# Side-chain chemistry at a nanobody interface with UPF0122 protein DWB64_02470

A binder to this helical site on UPF0122 protein DWB64_02470, from Eubacteriales, faces a mixed surface. Aromatic and aliphatic side chains lie among lysines, an arginine and a few acids, so covering the nonpolar patches also means accommodating charges that would otherwise sit in water. Structures were modelled, and every gain, loss or retention of binding was assessed by calculation rather than measured.

Target sequence: MIEKKLELTLLFDFYGELLTEKQEEVMSLYLIDDYGFVEIGENLSISRQAVYDKIKKSTKMLYDYEDRLGLVKRYNERQLKLMNVVSKLESLRAYQETDGLNDIIEEVQAILSL

Starting nanobody: QVQLVETGGGLVQAGGSLRLSCAASGNIDDVIGIGWYRQAPGKQRELVAAIIFDRDINYADSVQGRFTISRDNAKNAVYLQMNSLTPEDTAVYFCNADDDDDDDDDDDDDYWGQGTQVTVSS

Predicted starting complex, target first:
Amino acid sequence: MIEKKLELTLLFDFYGELLTEKQEEVMSLYLIDDYGFVEIGENLSISRQAVYDKIKKSTKMLYDYEDRLGLVKRYNERQLKLMNVVSKLESLRAYQETDGLNDIIEEVQAILSL
Amino acid sequence: QVQLVETGGGLVQAGGSLRLSCAASGNIDDVIGIGWYRQAPGKQRELVAAIIFDRDINYADSVQGRFTISRDNAKNAVYLQMNSLTPEDTAVYFCNADDDDDDDDDDDDDYWGQGTQVTVSS
Repeated sequence: MIEKKLELTLLFDFYGELLTEKQEEVMSLYLIDDYGFVEIGENLSISRQAVYDKIKKSTKMLYDYEDRLGLVKRYNERQLKLMNVVSKLESLRAYQETDGLNDIIEEVQAILSL
Repeated sequence: QVQLVETGGGLVQAGGSLRLSCAASGNIDDVIGIGWYRQAPGKQRELVAAIIFDRDINYADSVQGRFTISRDNAKNAVYLQMNSLTPEDTAVYFCNADDDDDDDDDDDDDYWGQGTQVTVSS
């Protein structure tokens, strides 16, 4: 339940720019600012019904983009693998710390932050 | 591939209550929004109540506090409990759910029931 809205927020981060400007406005208020239908409608001077319709259509488009492109899935897989690499490097450092190992760990951590 | 069938409409005196049911014949677990619209004679269809993602509920101002929407996933059904009815609630009530197909250009993207008449006498 809460998980679906958080999942949708991640999809919006990757694909939101593919939506129309009006759809992006509605979804930003809904997902980022956590506004309800009435508040969004007042903010954008559109009916509550129009807000509902835009949220439904925009959500469908975001999931369709992910079904076709898989960018979120690939991002999550890469993050997990890199986190595992960092964990292994930190374990190795605990036995035999060198300056080169610190540099490698920092570089991988910088990639994780992109 | 979803069919929606409304039941529970009828004639009721002002101040009374009715409970509308919408039975779905297909999988509605993945629908984004499901809810109720109504259309009075000579007026445009208006959204009465909706559930998005099984949790975000919104009501029209005119029914806030009197109507309650709920969903029973085990029975694949959506309900609208209507209390303190007034003659202004007289309308045909329609169940609605979004179409989860990828047909973007169709004007009939949503699933609609056939409607159930609610008449509130004074």

Numbering is sequential along each chain, not by an antibody scheme. Residue names such as K5 denote the target unless marked as the binder's, and "position" always refers to the binder. Each trial was made from, and compared with, the best design so far, called the reference.

## The interface margins and CDR3

Trial 1 changed Y to S at position 59 in CDR2 and N to R at position 96 in CDR3. The tyrosine had grazed R48, and the asparagine Y52 and K56. Predicted binding was reduced. The variant could not be placed reliably, so its contacts offered no explanation.

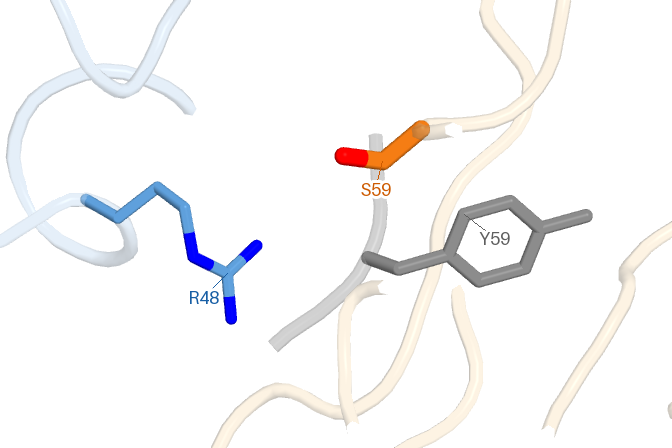
Y to S at position 59 near R48, overlaid on the reference pose, with the old side chain gray, the new one orange and target residues blue. Here and below, any dashes link polar atoms that lie close in one sampled model; a bond that most other predictions lack is treated as absent in the text.

Trial 2 changed D to V at position 102 and D to R at position 104, CDR3 sites in marginal contact with K60 and K57, respectively. Predicted binding was essentially unchanged, and the reference was kept. The valine rested against D64, while the arginine found no lasting partner, suggesting that neither aspartate was essential.

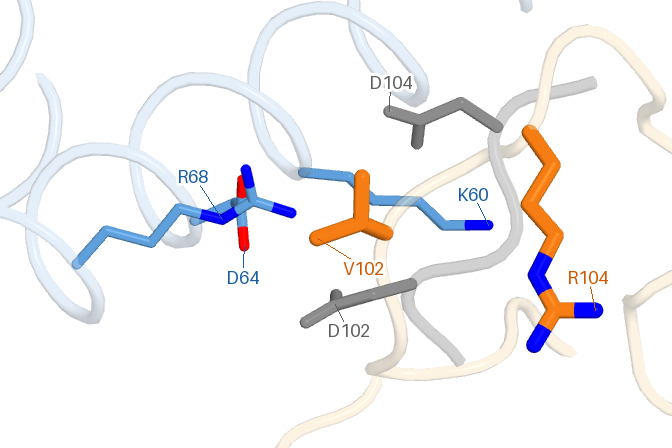
D to V at position 102 and D to R at position 104, with K60, D64 and R68.

## The F37 and R48 patch and the K60 helix

Trial 3 changed N to Y at position 58 in CDR2 and D to R at position 100 in CDR3. The asparagine had lain against F37 and hydrogen-bonded to R48; the aspartate had skimmed K60. Predicted affinity increased, and this became the reference. The tyrosine gave up that hydrogen bond but covered F37, R48 and Q49, while the arginine formed a salt bridge with E7 and a hydrogen bond to Y63. Binder D54 also gained a salt bridge to K4. Broader packing, better charge pairing or both could account for the gain.

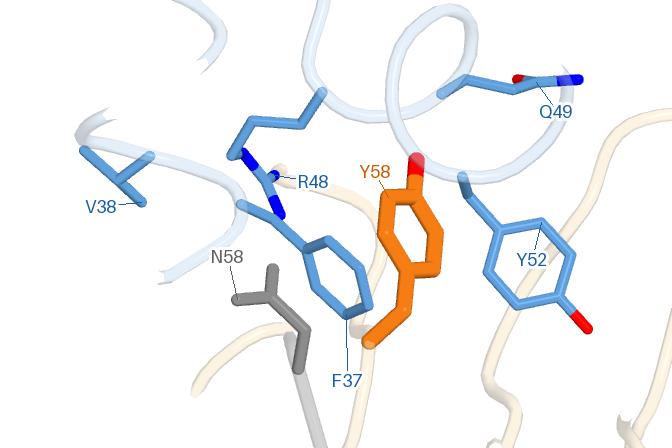
N to Y at position 58, with F37, R48, Q49 and Y52.

Trial 4 changed I to V at position 32 in CDR1, which contacted T59 and K60, and Y to Q at position 58, over F37, R48 and Q49. The calculation strongly disfavored the pair and gave no dependable pose. Both mutations removed nonpolar surface, which may have loosened the packing at either site.

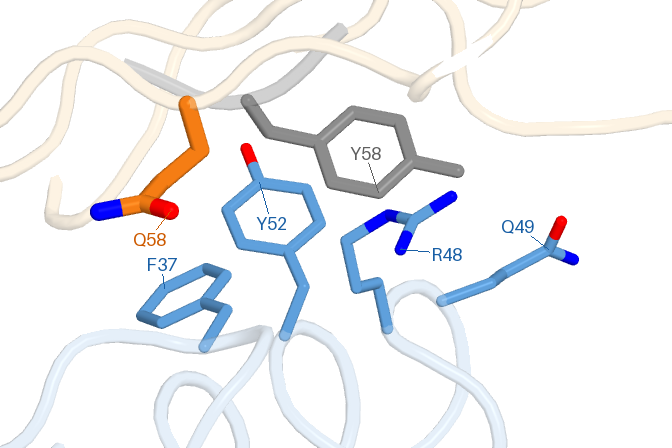
Y to Q at position 58, with F37, R48, Q49 and Y52.

## The nonpolar surface from L8 to Y52

Trial 5 changed F to L at position 53 in CDR2 and D to S at position 102. The phenylalanine had contacted L8, Y30, I55 and T59, and the aspartate had by now paired with K60. Predicted binding improved, and both mutations were carried forward. The leucine lay against K4, K5, L8 and Y30, the serine only brushed K60 and D64, and binder R55 gained a salt bridge to D34. The smaller hydrophobe may have let CDR2 settle against the target's first helix, although its effect was not isolated.

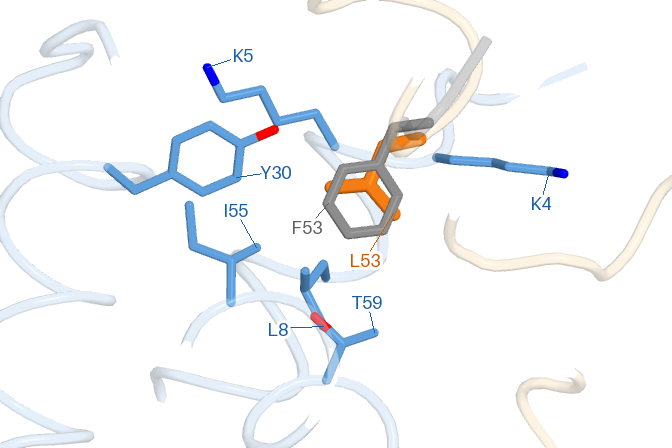
F to L at position 53, with K4, K5, L8, Y30, I55 and T59.

Trial 6 changed A to W at position 50, a CDR2 site against Y52, and S to R at position 102, loosely adjacent to K60 and D64. Predicted affinity decreased sharply. The tryptophan still met Y52 and the arginine hardly reached D64, but contacts elsewhere with K4, K56 and Q49 were lost. The bulky indole may have shifted the binder, or the added positive charge may have been poorly tolerated near K60.

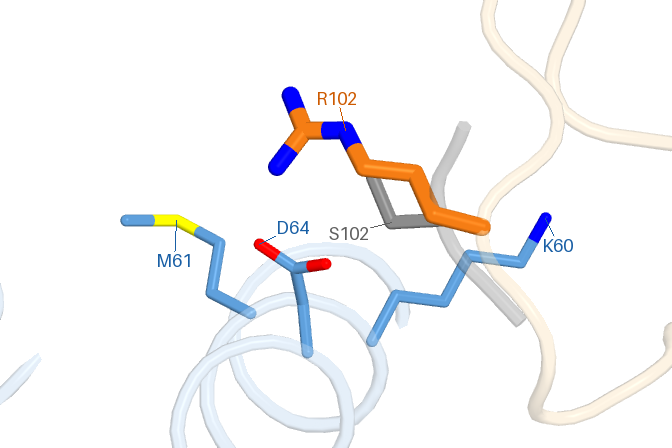
S to R at position 102, with K60, M61 and D64.

Trial 7 changed L to M at position 53, against K4, K5, L8 and Y30, and I to L at position 57, at the fringe of F37. The calculation showed no clear preference, so the reference stood. Methionine kept those contacts except K5, and position 57 remained peripheral, consistent with tolerance for similar hydrophobes.

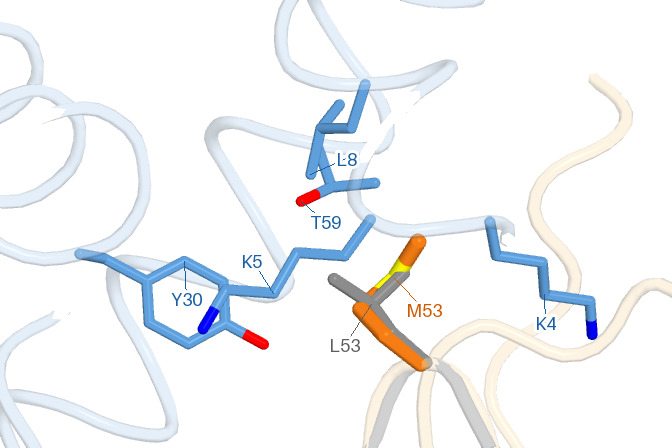
L to M at position 53, with K4, K5, L8 and Y30.

Trial 8 changed I to S at position 32 and G to M at position 33, both in CDR1. The isoleucine had leaned on K56, T59 and K60, while the glycine scarcely reached Y52. Predicted binding stayed about level, and neither mutation was retained. The serine made little contact, but the methionine reached Y52, I55 and K56, and binder I52 lost contact with I55. Gains and losses in packing may have cancelled.

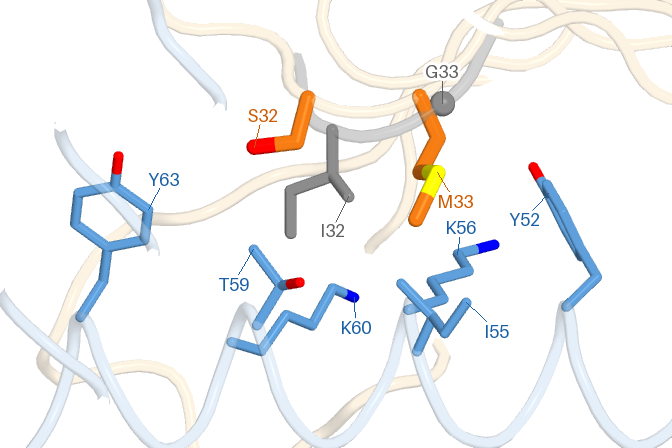
I to S at position 32 and G to M at position 33, with Y52, I55, K56, T59 and K60.

## CDR2 around K4, K5 and Y30

Trial 9 changed L to Q at position 53, against K4, K5, L8 and Y30, and D to N at position 54, the salt-bridge partner of K4. Predicted binding was greatly reduced. The glutamine retained only L8, and the asparagine touched K4 without an ion pair. These neutral amides probably replaced neither the nonpolar surface nor the charge, though the separate costs were unresolved.

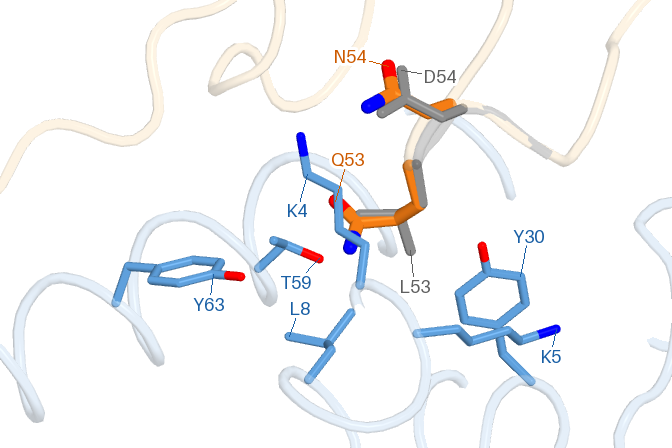
L to Q at position 53 and D to N at position 54, with K4, K5, L8 and Y30.

Trial 10 changed I to L at position 34, a CDR1 site glancing off Y52, and R to Q at position 55, which paired with D34 but lay near the positive K5. Predicted affinity hardly moved, and the reference remained. The leucine stayed marginal and the glutamine rested on K5. Relief of repulsion may have offset the lost salt bridge.

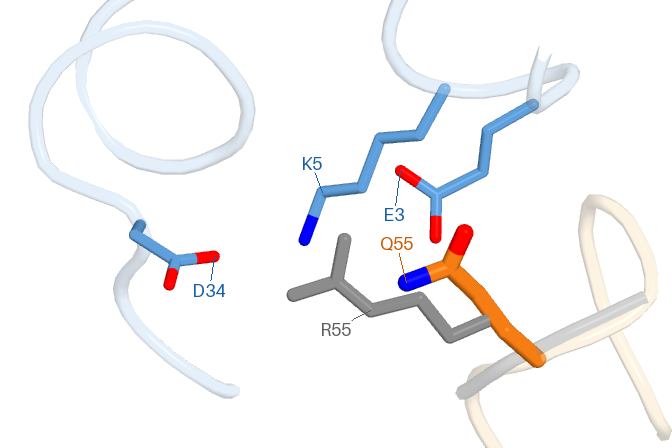
R to Q at position 55, with E3, K5 and D34.

Trial 11 changed D to E at position 29 in CDR1, which had a backbone hydrogen bond with K4, and D to N at position 56, which had a salt bridge to K5 and a hydrogen bond to Y30. This variant was strongly disfavored by the calculation. The glutamate only grazed K4. The asparagine kept the Y30 bond but lost the salt bridge, and positions 53 and 55 also released K5, suggesting that the charge helped hold the loop in place.

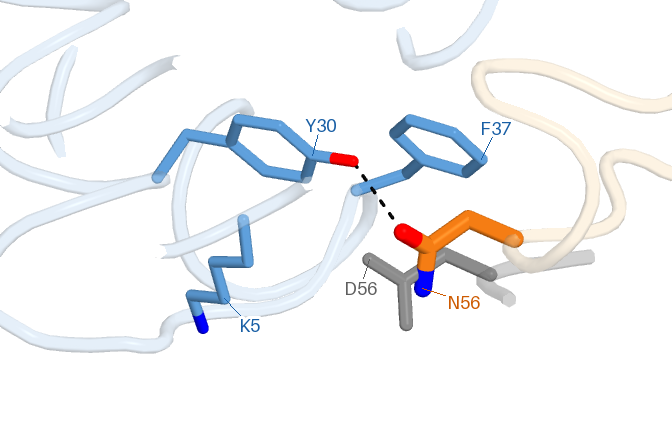
D to N at position 56, with K5, Y30 and F37.

Trial 12 changed R to L at position 55 and D to T at position 56, the ionic partners of D34 and K5, respectively. Predicted affinity fell steeply. The leucine contacted M1 and K5, and the threonine touched F37 and hydrogen-bonded to Y30. Both salt bridges were gone, and binder L53 lost most of its packing. A bond to Y30 again appeared insufficient without the charge.

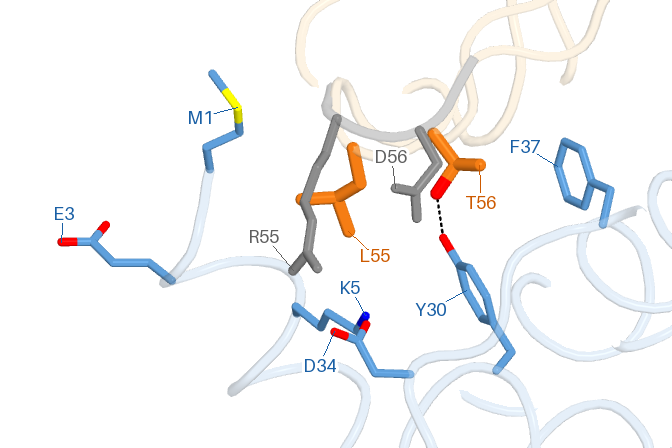
R to L at position 55 and D to T at position 56, with M1, K5, Y30, D34 and F37.

Trial 13 changed D to S at position 54 and D to A at position 56, which had paired with K4 and K5. A large reduction in predicted binding followed, with no reliable pose. Removing both carboxylates plausibly left the adjacent lysines without compensating charge.

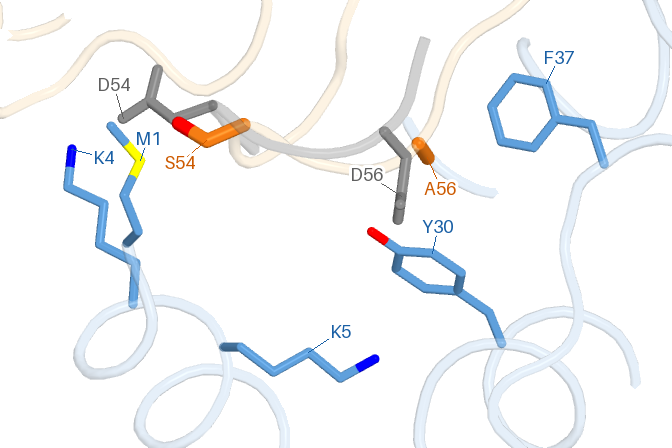
D to S at position 54 and D to A at position 56, with K4, K5 and Y30.

Trial 14 changed D to R at position 54, the partner of K4, and Y to W at position 59, which had a backbone hydrogen bond with R48. The calculation heavily disfavored the combination. The tryptophan preserved that bond, whereas the arginine lay against K4 with no salt bridge. Charge reversal was thus the likelier cause.

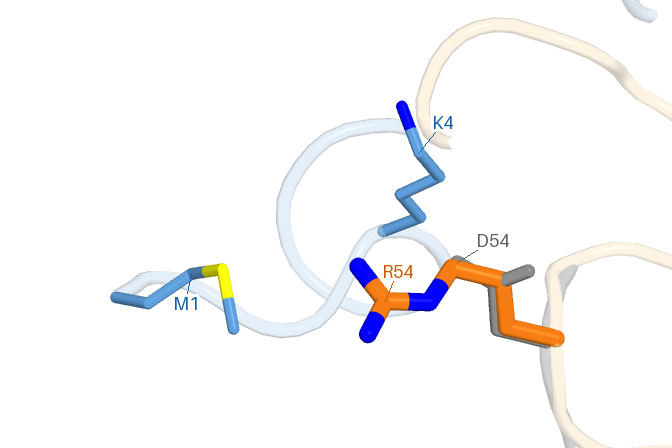
D to R at position 54, with M1 and K4.

Trial 15 changed D to Q at position 56, bonded to K5 and Y30, and Y to R at position 58, which covered F37, R48, Q49 and Y52. Predicted binding was much weaker, and the binder's placement was uncertain. Losing the acid and introducing a cation beside R48 could both have contributed.

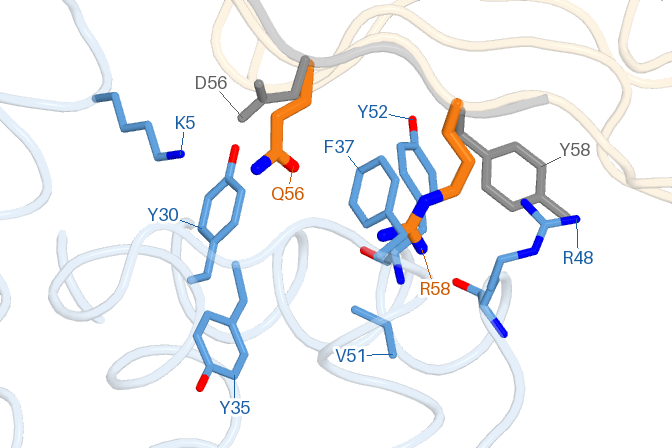
D to Q at position 56 and Y to R at position 58, overlaid on the reference pose, with K5, Y30, F37 and R48.

Trial 16 combined D to N at position 56, beside K5 and Y30, with Y to W at position 59, beside R48. Predicted affinity decreased markedly, and no trustworthy pose emerged. Because tryptophan had preserved the backbone bond in trial 14, the missing carboxylate was the more plausible explanation, but neither mutation was tested alone.

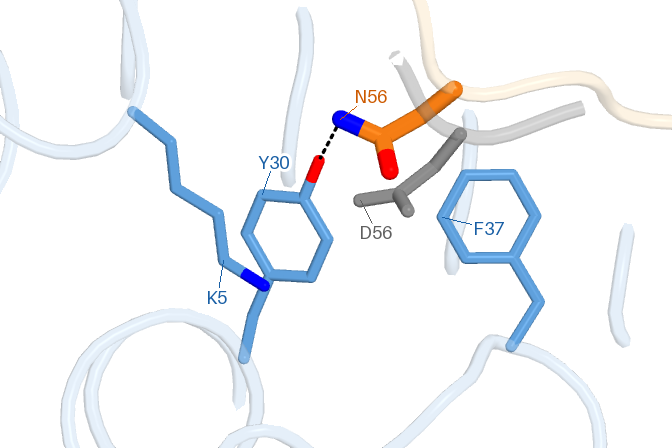
D to N at position 56, shown beside K5, Y30 and F37.

## CDR1 and CDR2 between K4 and T59

Trial 17 changed I to E at position 32, against K56, T59 and K60, and L to D at position 53, against K4, K5, L8 and Y30. Predicted binding dropped substantially, and the complex could not be modelled with confidence. Despite the nearby lysines, these sites had offered packing contacts, where a carboxylate may pay heavily for shedding water.

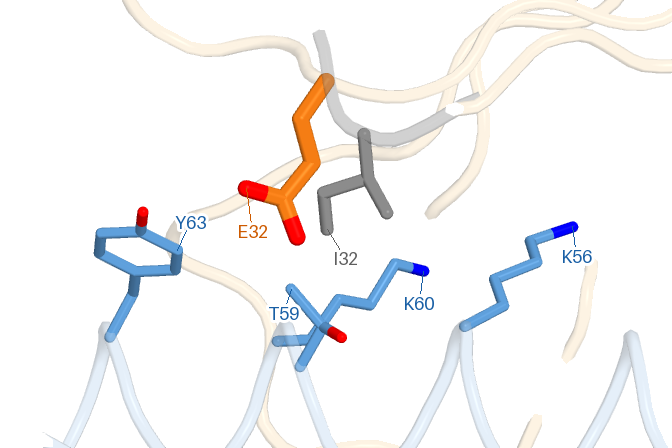
I to E at position 32, with K56, T59, K60 and Y63.

Trial 18 changed D to S at position 29, linked to K4 by a backbone hydrogen bond, and I to F at position 52, against Y52 and I55. The calculation favored this pair, which became the reference. The serine made little contact with K4, but the phenylalanine spanned Y30, Y52, I55, K56 and T59. Hydrogen bonds appeared from binder Q64 to R48 and binder S102 to K60, while some packing elsewhere was lost. The ring probably filled the space between helices better, although the serine may have contributed.

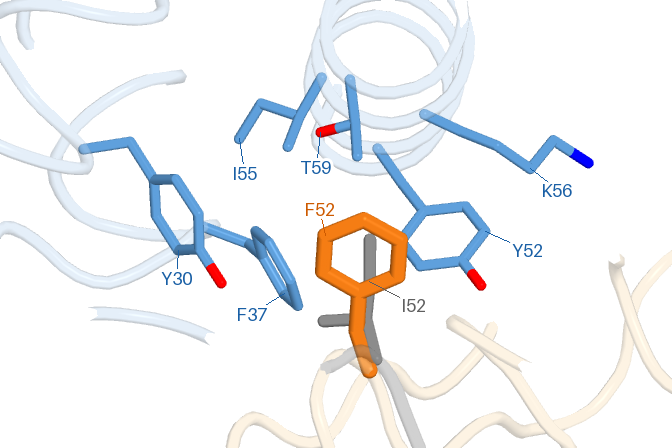
I to F at position 52, with Y30, Y52, I55, K56 and T59.

## The whole interface

The design from trial 18 was the best overall, with a confidently modelled interface and far better predicted binding than the start. It carried binder residues S29, F52, L53, Y58, R100 and S102, from trials 3, 5 and 18.

Final nanobody: QVQLVETGGGLVQAGGSLRLSCAASGNISDVIGIGWYRQAPGKQRELVAAIFLDRDIYYADSVQGRFTISRDNAKNAVYLQMNSLTPEDTAVYFCNADDRDSDDDDDDDDYWGQGTQVTVSS

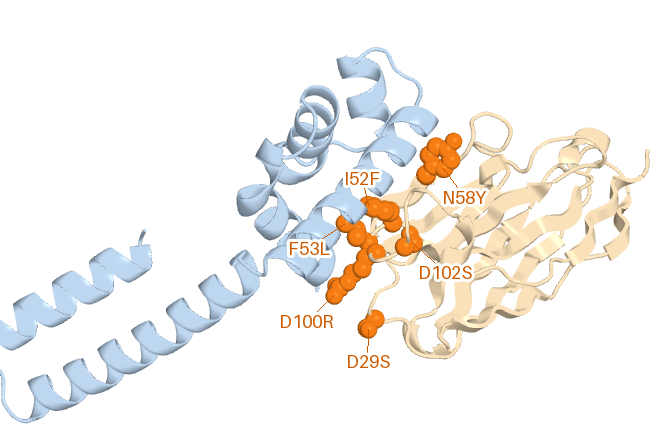
The final complex, with the target pale blue, the binder pale orange and side chains that differ from the start as orange spheres.

The predictions favored an interface centered on CDR2, although paired mutations left each position's role an inference. The preferred packing came from phenylalanine at position 52, leucine or methionine at position 53, and tyrosine at position 58 over F37 and R48. Aspartates at positions 54 and 56 matched K4 and K5, and every variant that replaced either was strongly disfavored. Arginine at position 100 complemented E7, while a small residue at position 50 appeared to suit Y52.

The predictions argued against neutralizing or reversing those two acids, placing polar or charged residues at position 53, removing the ring at position 58, and combining bulk at position 50 with arginine at position 102. They favored acids where they could pair directly with lysines, and nonpolar or aromatic side chains over the patches between them.